# A nanobody against an archaeal ThiI AANH domain

The site on this ThiI AANH domain-containing protein, from unclassified Euryarchaeota, poses a mixed chemical problem. Its helices and loops present aromatic and aliphatic side chains beside a histidine, a lysine and arginines, so a binder must cover greasy surface while accommodating polar and charged groups. However plausible they look, the structures and binding effects described here were computed, not measured.

Target sequence: MSRVDGSRCSRTDARSFEGSRTRRRRVQCTPNMWGSEMPHKGVLLLSGGFDSPVAGDLMARQGLGLVAAHFSLEPITDEAAAVKARTLCGILGIPSLYVVRVGTAFAEVAHAANRRFYFVLTKRLMVRLADALADRERADVLVTGENLGQVSSQTLASLRAIDAVARRPVLRPLIGFDKQEVVDRAREIGTYEVSKGPEICDLLGPSRPSTHARMDQILGEEAKLDLERLVAMCLDRVEAEKFMGHGPARSSSSELQGAS

Starting nanobody: DVQLVESGGGLVQPGGSLRLSCAASGDTRLIIVMGWYRQAPGKQRELVATINVVGSTKYADSVKGRFTISRDNAKNTVYLQMNSLRPEDTAVYYCNADKFIGLFYLYDYWGQGTLVTVSS

Backbone model:
Amino acid sequence: MSRVDGSRCSRTDARSFEGSRTRRRRVQCTPNMWGSEMPHKGVLLLSGGFDSPVAGDLMARQGLGLVAAHFSLEPITDEAAAVKARTLCGILGIPSLYVVRVGTAFAEVAHAANRRFYFVLTKRLMVRLADALADRERADVLVTGENLGQVSSQTLASLRAIDAVARRPVLRPLIGFDKQEVVDRAREIGTYEVSKGPEICDLLGPSRPSTHARMDQILGEEAKLDLERLVAMCLDRVEAEKFMGHGPARSSSSELQGAS
Amino acid sequence: DVQLVESGGGLVQPGGSLRLSCAASGDTRLIIVMGWYRQAPGKQRELVATINVVGSTKYADSVKGRFTISRDNAKNTVYLQMNSLRPEDTAVYYCNADKFIGLFYLYDYWGQGTLVTVSS
């Protein structure tokens, strides 16, 4: 058994106390932080940007099994973002990807509800969809790449309302990271070049600021939507892709053998 | 970038009809809602009618049954058929479009407006 720290038990020895002062070694990669014989599983909300791939890597290094869920604005957009998400799964070693096409549903939200609430309403709908996928996968948590460096005080106030929809913990391993730290990590793990490619991004931000996210206002806007129908529409069209146990390895299996 | 150009405004008698057009040009790929707002002198701009990419429509109560919005997706053009016009319909009519700029963000665009005058 082995002794690797963190997820790398190269320095692990949690339980061998043979007179060693390194009895509590930095955990290697053998035992995971969750401590079960079956690793816990999370659904990673995976975009093509820099953040969510880095968030996924951080949680995977802690021993969390991951399934990715990518939310695509298809059919309004083309499939480029979904292709990017598949590539990122390969780099990250994530074995499964769900592609959830939300373009029509999100366009209905934009139309039926007050557009000032678009951010929080679509985030809540995404969490509902991610929870449904987590049910299918028997996942214990959701993982997002959100961080304070990208969230205004108005949108930070909305996070409570977003999480209120979740039926399991939402882990945000990057919450305290700044943008440069995330980019640096993306370079280290090999996702940077994919993430810097073309993608829809918030270059200008909304022309109208997000409203303060009071729950009564959010619920009032959601009353204008047929949420059950929107969820069903997206889930009926979801595509699941499985990869052969591990996609193209970032460092291939020969690294485990060669060790050089 | 998106540009919206309205046409079809003018002077009409009460009970008459007009048809407004709004053509969107530029980077129109991700426009998901288009529609019309109006502003009478001294009043706030108000929604008149909107239509989304799947054809769902929304109307202000004051125009239901008299106005019809439609869209030609191939031309990125919306039309507002205004029937049974009343003096209180007098306003500058503005075309508006909402565009996806990310999963969770919209950007809106406005035309220059076209004047509709309904006078007896």
């Amino acid at each position: 058994m082995s002794r690797v720290d963190g997820s790398r038990c190269s320095r692990t020895d949690a339980r061998s106390f043979e007179g060693s002062r390194t009895r509590r070694r930095r955990v290697q990669c053998t035992p995971n932080m969750w401590g079960s014989e079956m690793p816990h599983k999370g659904v990673l909300l995976l975009s093509g940007g820099f953040d969510s791939p880095v968030a996924g890597d951080l949680m995977a290094r802690q021993g969390l099994g991951l399934v990715a869920a990518h939310f695509s604005l298809e059919p309004i957009t083309d499939e480029a973002a979904a292709v990017k998400a598949r590539t990122l799964c390969g780099i990250l070693g994530i074995p499964s990807l769900y592609v959830v096409r939300v373009g029509t549903a999100f366009a209905e939200v934009a139309h039926a509800a007050n557009r000032r609430f678009y951010f929080v309403l679509t985030k809540r709908l995404m969490v509902r969809l991610a929870d449904a996928l987590a049910d299918r996968e028997r996942a214990d948590v959701l993982v997002t790449g959100e961080n304070l460096g990208q969230v205004s005080s108005q949108t930070l106030a909305s996070l409570r309302a977003i999480d209120a929809v979740a039926r399991r913990p939402v882990l945000r391993p990057l919450i305290g990271f700044d943008k440069q730290e995330v980019v640096d990590r993306a370079r280290e793990i090999g996702t940077y070049e994919v993430s810097k490619g073309p993608e829809i991004c918030d270059l200008l931000g909304p022309s109208r600021p997000s409203t303060h996210a009071r729950m009564d206002q959010i619920l009032g806007e959601e009353a204008k939507l047929d949420l059950e129908r929107l969820v069903a529409m997206c889930l009926d069209r979801v595509e699941a892709e499985k990869f052969m146990g591990h996609g193209p390895a970032r460092s291939s299996s020969s690294e485990l053998q060669g060790a050089s | 970038d998106v540009q919206l150009v309205e046409s079809g405004g003018g002077l009409v008698q009460p009970g008459g009809s007009l048809r407004l057009s709004c053509a969107a040009s530029g980077d129109t790929r991700l426009i998901i809602v288009m529609g019309w707002y109006r502003q009478a002198p001294g009043k706030q701009r108000e929604l008149v009618a909107t239509i989304n990419v799947v054809g769902s429509t929304k109307y202000a109560d004051s125009v239901k049954g008299r106005f019809t919005i439609s869209r030609d997706n191939a031309k990125n053009t919306v039309y507002l058929q205004m029937n049974s016009l009343r003096p209180e319909d007098t306003a500058v009519y503005y075309c508006n479009a909402d565009k996806f700029i990310g999963l969770f963000y919209l950007y809106d665009y406005w035309g220059q407006g076209t004047l509709v005058t309904v006078s007896s």

Numbering is sequential along each chain, not an antibody scheme. Each step made one nanobody substitution in the best design so far and was compared with that design.

## 1. F104K

F104K, in CDR3, gave a large predicted loss and was discarded. The phenylalanine had nestled among the target's F106, F119, T122, K123 and M126, whereas lysine reached only F119. Putting a positive charge in this largely nonpolar patch, near K123, was probably costly.

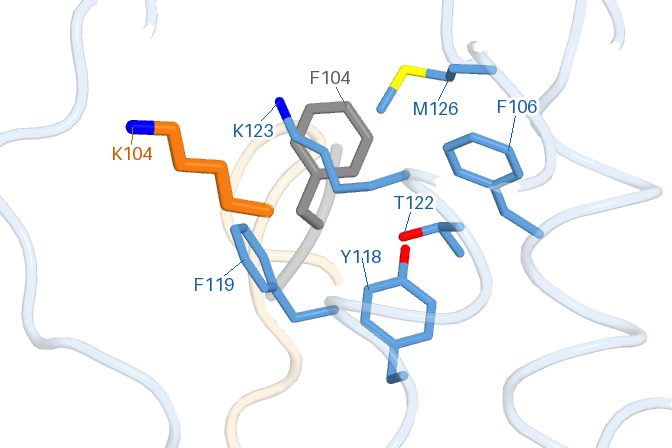
F104K with target F106, Y118, F119, T122, K123 and M126; close-ups show the old side chain gray, the new one orange and target residues blue. Only one of the repeated predictions is pictured each time, with dashes for its possible hydrogen bonds; the text goes by what most predictions agree on, which may be fewer bonds.

## 2. L103Q

Next door, L103Q was predicted to destabilize the complex. Leucine had packed against target F71, L73 and F106. Glutamine kept the backbone hydrogen bond to target Y118 and added one to the backbone of F71, but that apparently could not repay the lost hydrophobic packing.

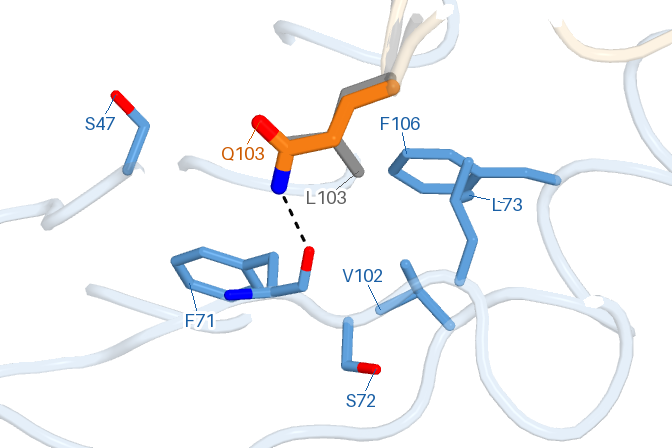
L103Q with target S47, F71, S72, L73, V102 and F106.

## 3. L30I

In CDR1, L30I brought a predicted loss. Leucine had spanned target I76, T77 and I200, while its isomer touched only I76. Isoleucine branches closer to the backbone, so shape, more than hydrophobicity, seems to have been the problem.

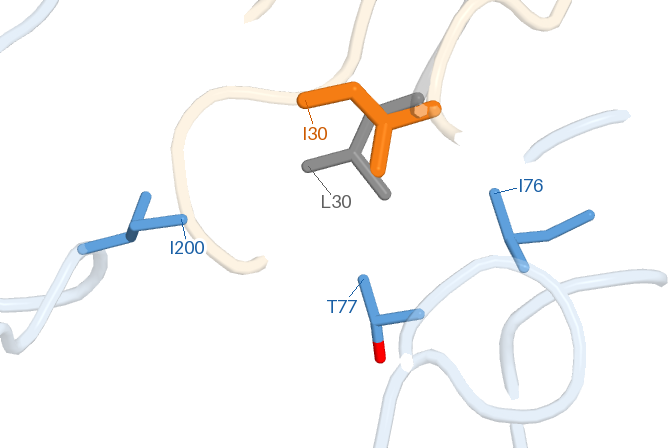
L30I with target I76, T77 and I200.

## 4. S56H

The CDR2 substitution S56H left predicted binding about the same and was not kept. Serine had only grazed target H111, and histidine grazed both H111 and E108. Contacts shifted elsewhere, but this position remained peripheral.

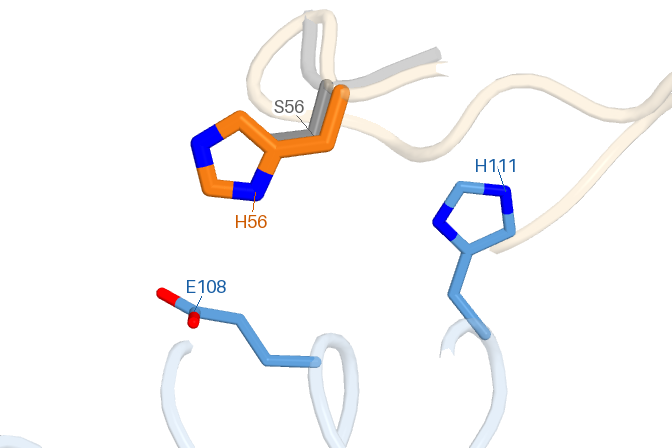
S56H with target E108 and H111.

## 5. L106F

L106F, in CDR3, was predicted to destabilize the complex. Phenylalanine preserved leucine's contacts with target A110 and Y118 and also reached R115, while the nanobody's V33 lost touch with A110. The larger, rigid ring may have fitted less comfortably despite its extra contact.

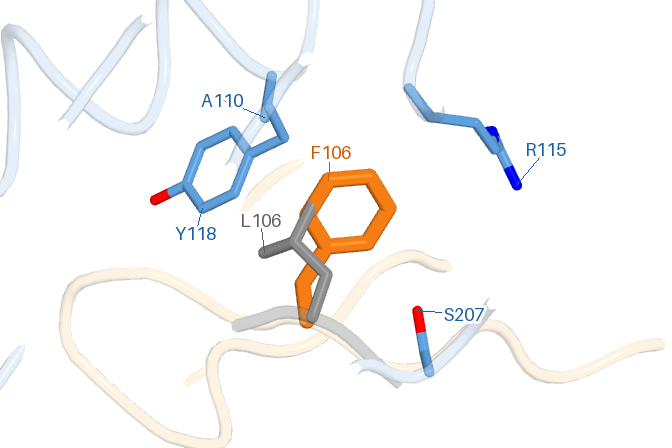
L106F with target A110, R115, Y118 and S207.

## 6. D98K

Reversing a CDR3 charge with D98K produced a predicted loss. Lysine still lay against target R115, but aspartate's salt bridge to it was gone. Trading attraction for like charges is the likely cause, and new contacts elsewhere did not compensate.

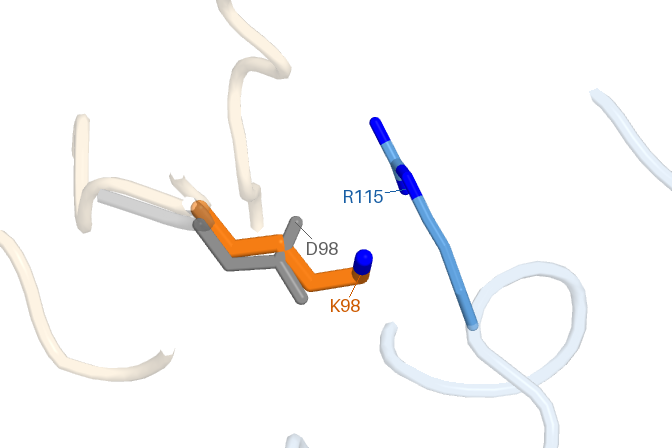
D98K with target R115.

## 7. T57L

T57L, in CDR2, gave a predicted gain, and this variant became the best design so far. Both threonine and leucine merely brushed target H111, and the nanobody's I32 lost its contact with target I76. These contacts do not explain the improvement.

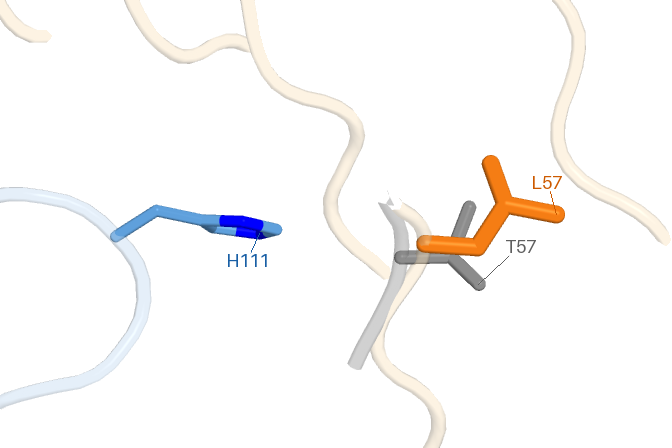
T57L with target H111.

## 8. L57A

Trimming the new leucine with L57A was predicted to destabilize the complex, so L57 stayed. Alanine was just as marginal a neighbor of target H111, while the nanobody's V53 came away from target I76. Since leucine outdid both threonine and alanine, its nonpolar bulk may help indirectly, perhaps by supporting CDR2.

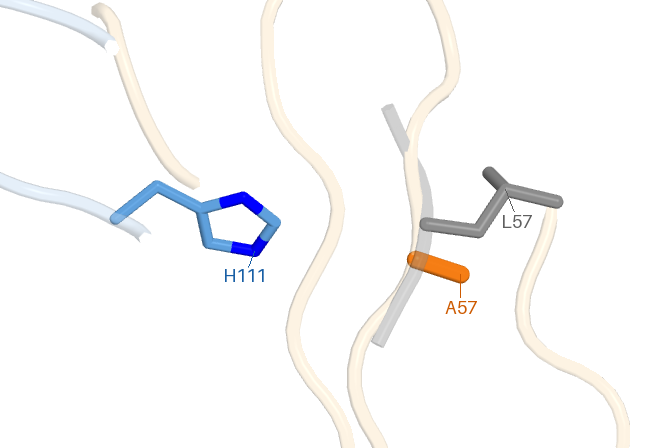
L57A with target H111.

## 9. F104N

With F104N, the prediction was essentially unchanged, and phenylalanine was retained. Asparagine gave up target F106 and M126 but still contacted F119 and K123 and hydrogen-bonded to T122; the nanobody's L103 picked up M126. An aromatic ring was therefore dispensable here. The earlier lysine more likely suffered from its charge and poor fit than from polarity alone.

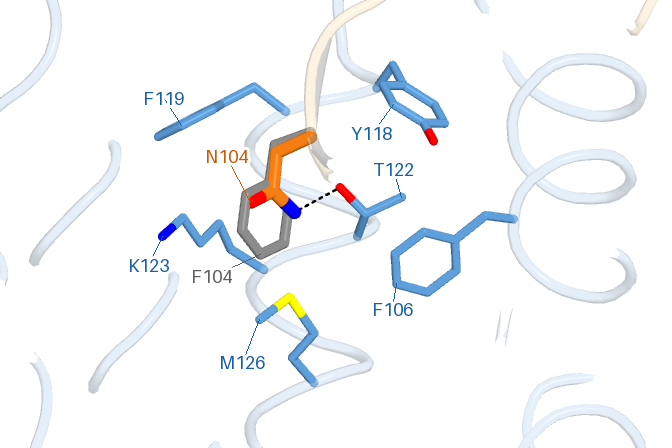
F104N with target F106, Y118, F119, T122, K123 and M126.

## 10. L106R

A large predicted loss followed L106R. Arginine kept leucine's packing on target A110 and Y118 and added hydrogen bonds involving A110 and S207, but it brought its charge close to target R115. The nanobody's Y37 and N96 also lost their hydrogen bonds to R115, suggesting that repulsion and crowding disturbed the surrounding polar network.

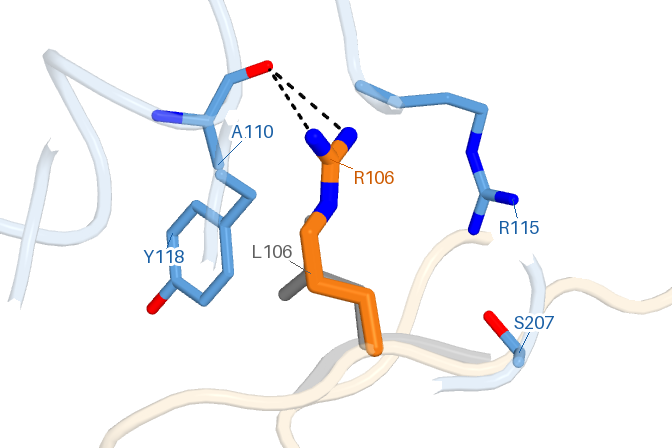
L106R with target A110, R115, Y118 and S207.

## 11. T50M

T50M, in CDR2, was predicted to destabilize the complex. Threonine had hydrogen-bonded to target H111, whereas methionine only rested against it. Nonpolar contact seems to have been a poor replacement for a polar partner to the imidazole.

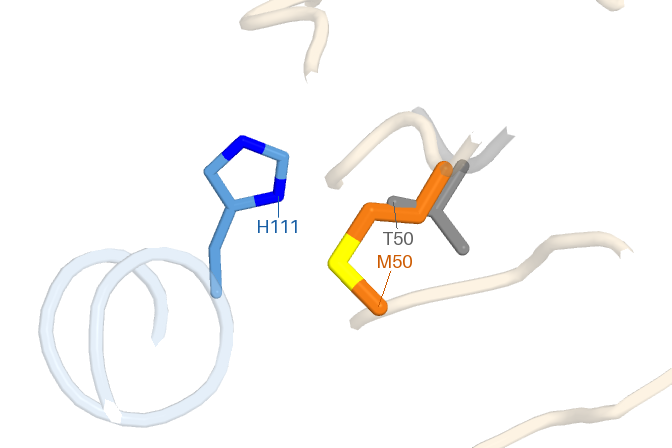
T50M with target H111.

## 12. D98E

Lengthening the acid with D98E made no appreciable predicted difference, and aspartate stayed. Glutamate maintained both the packing and the salt bridge with target R115. Set beside D98K, this suggests that charge mattered more than exact reach.

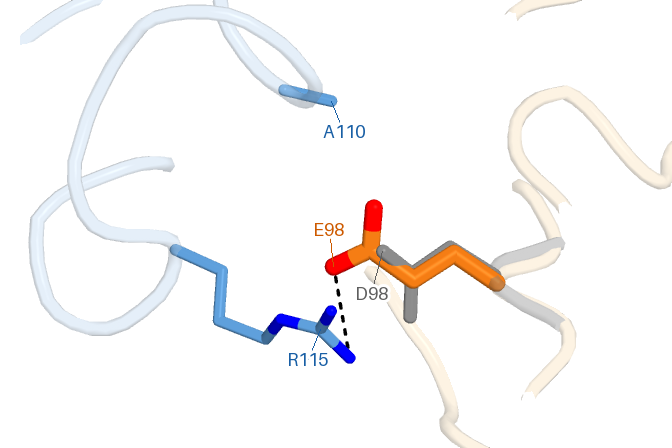
D98E with target A110 and R115.

## 13. R29Y

R29Y, in CDR1, was about neutral in the prediction and was not adopted. Arginine had skimmed target I76, T77 and D78, and tyrosine formed a hydrogen bond to the backbone of D78. At the rim, where water probably competes, such a bond may be worth little.

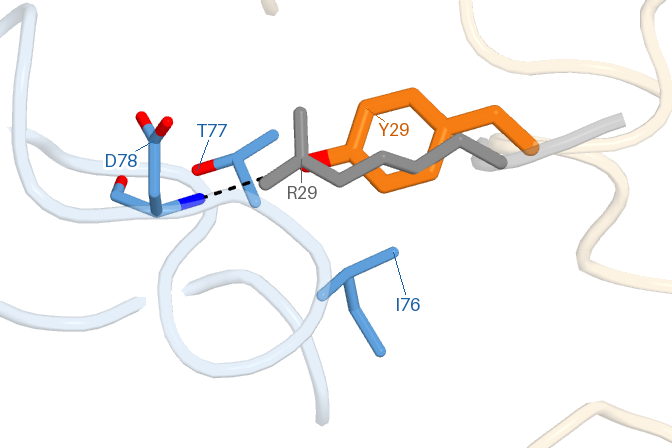
R29Y with target I76, T77 and D78.

## 14. N52S

N52S, in CDR2, was predicted to stabilize the complex and joined L57 in the best design so far. Asparagine had both packed against target H111 and hydrogen-bonded to it; serine kept only the packing. A smaller residue may sit more easily there, but the contacts alone do not account for the gain.

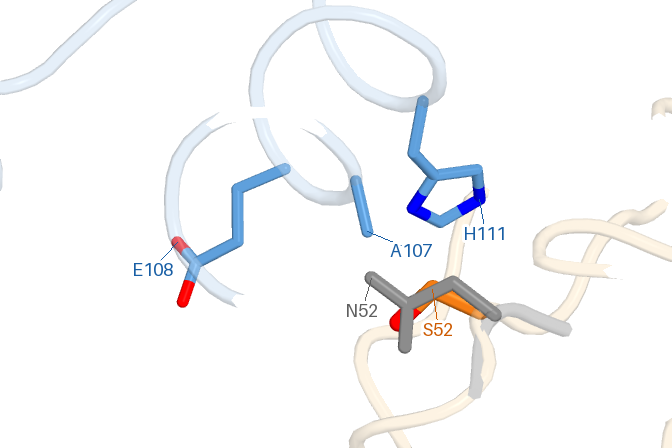
N52S with target A107, E108 and H111.

## 15. L106P

L106P caused a large predicted loss. Leucine had lain against target A110 and Y118, but the proline variant could not be placed reliably on the target, so its contacts are unknown. Proline restricts the backbone and lacks an amide hydrogen, which may have distorted CDR3.

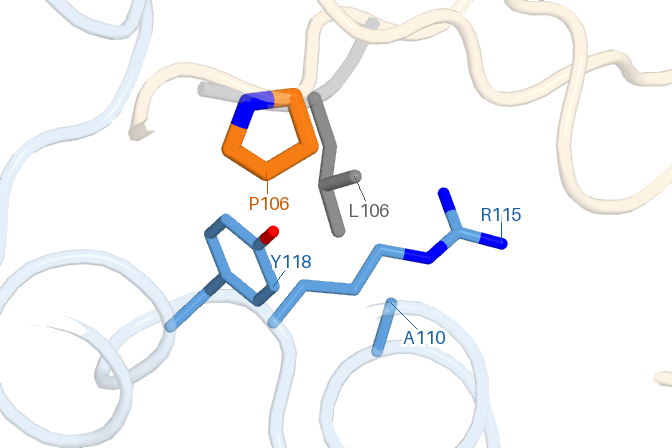
L106P with target A110, R115 and Y118.

## 16. T50E

Predicted binding held roughly level with T50E, and threonine was kept. Unlike methionine, glutamate preserved the hydrogen bond to target H111, and it added a salt bridge to R115. However, the nanobody's D108 lost its own bridge to R115 and other contacts rearranged, which may have offset any benefit.

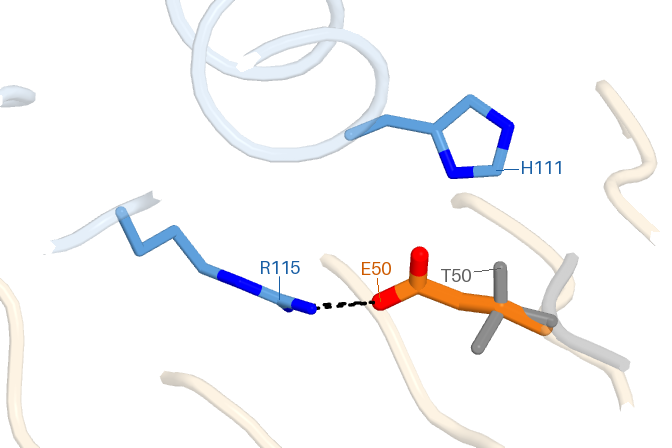
T50E with target H111 and R115.

## 17. R29S

R29S yielded neither a predicted gain nor a loss and was not carried forward. In this background arginine had no consistent contact with the target, and serine only brushed target I76. As with tyrosine, the side chain at this position appeared to matter little.

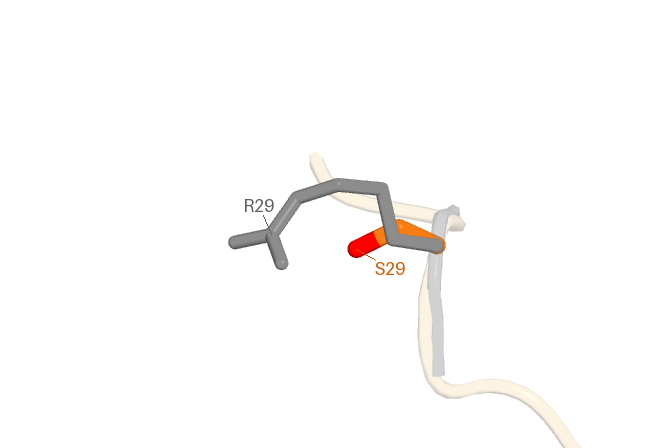
R29S, with no target residue near enough to be drawn.

## The resulting design

The overall best design carried T57L and N52S, both in CDR2. It was predicted to bind better than the starting nanobody, with a confidently modelled interface.

Final nanobody: DVQLVESGGGLVQPGGSLRLSCAASGDTRLIIVMGWYRQAPGKQRELVATISVVGSLKYADSVKGRFTISRDNAKNTVYLQMNSLRPEDTAVYYCNADKFIGLFYLYDYWGQGTLVTVSS

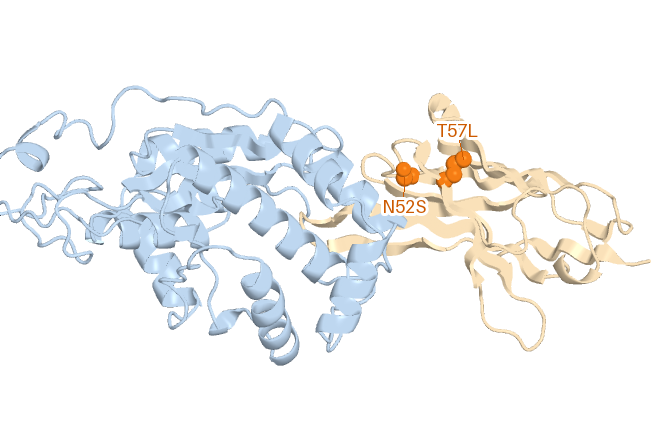
The whole final complex, with the target pale blue, the nanobody pale orange and the side chains that differ from the start as orange spheres.

## What this target wants from a binder

The predictions favor a hydrophobic center supplied largely by CDR3. The nanobody's L103 covered target F71, L73 and F106, and its L106 covered A110 and Y118; leucine beat every alternative tried at both positions, as it did at CDR1 position 30. The nanobody's F100 also packed broadly, though it was never varied. Position 104 accepted phenylalanine or a neutral asparagine able to bond to target T122.

Around that center, the predictions favor an acid at nanobody position 98 for target R115, and a hydrogen-bonding side chain at 50 for target H111. They also prefer serine to asparagine at 52 and leucine at 57, for less certain reasons. Positions 29 and 56 tolerated the changes tried.

The predictions argue against positive charge at 98, 104 or 106, proline or phenylalanine at 106, glutamine at 103, isoleucine at 30 and methionine at 50. An added hydrogen bond or salt bridge was no guarantee of a predicted gain.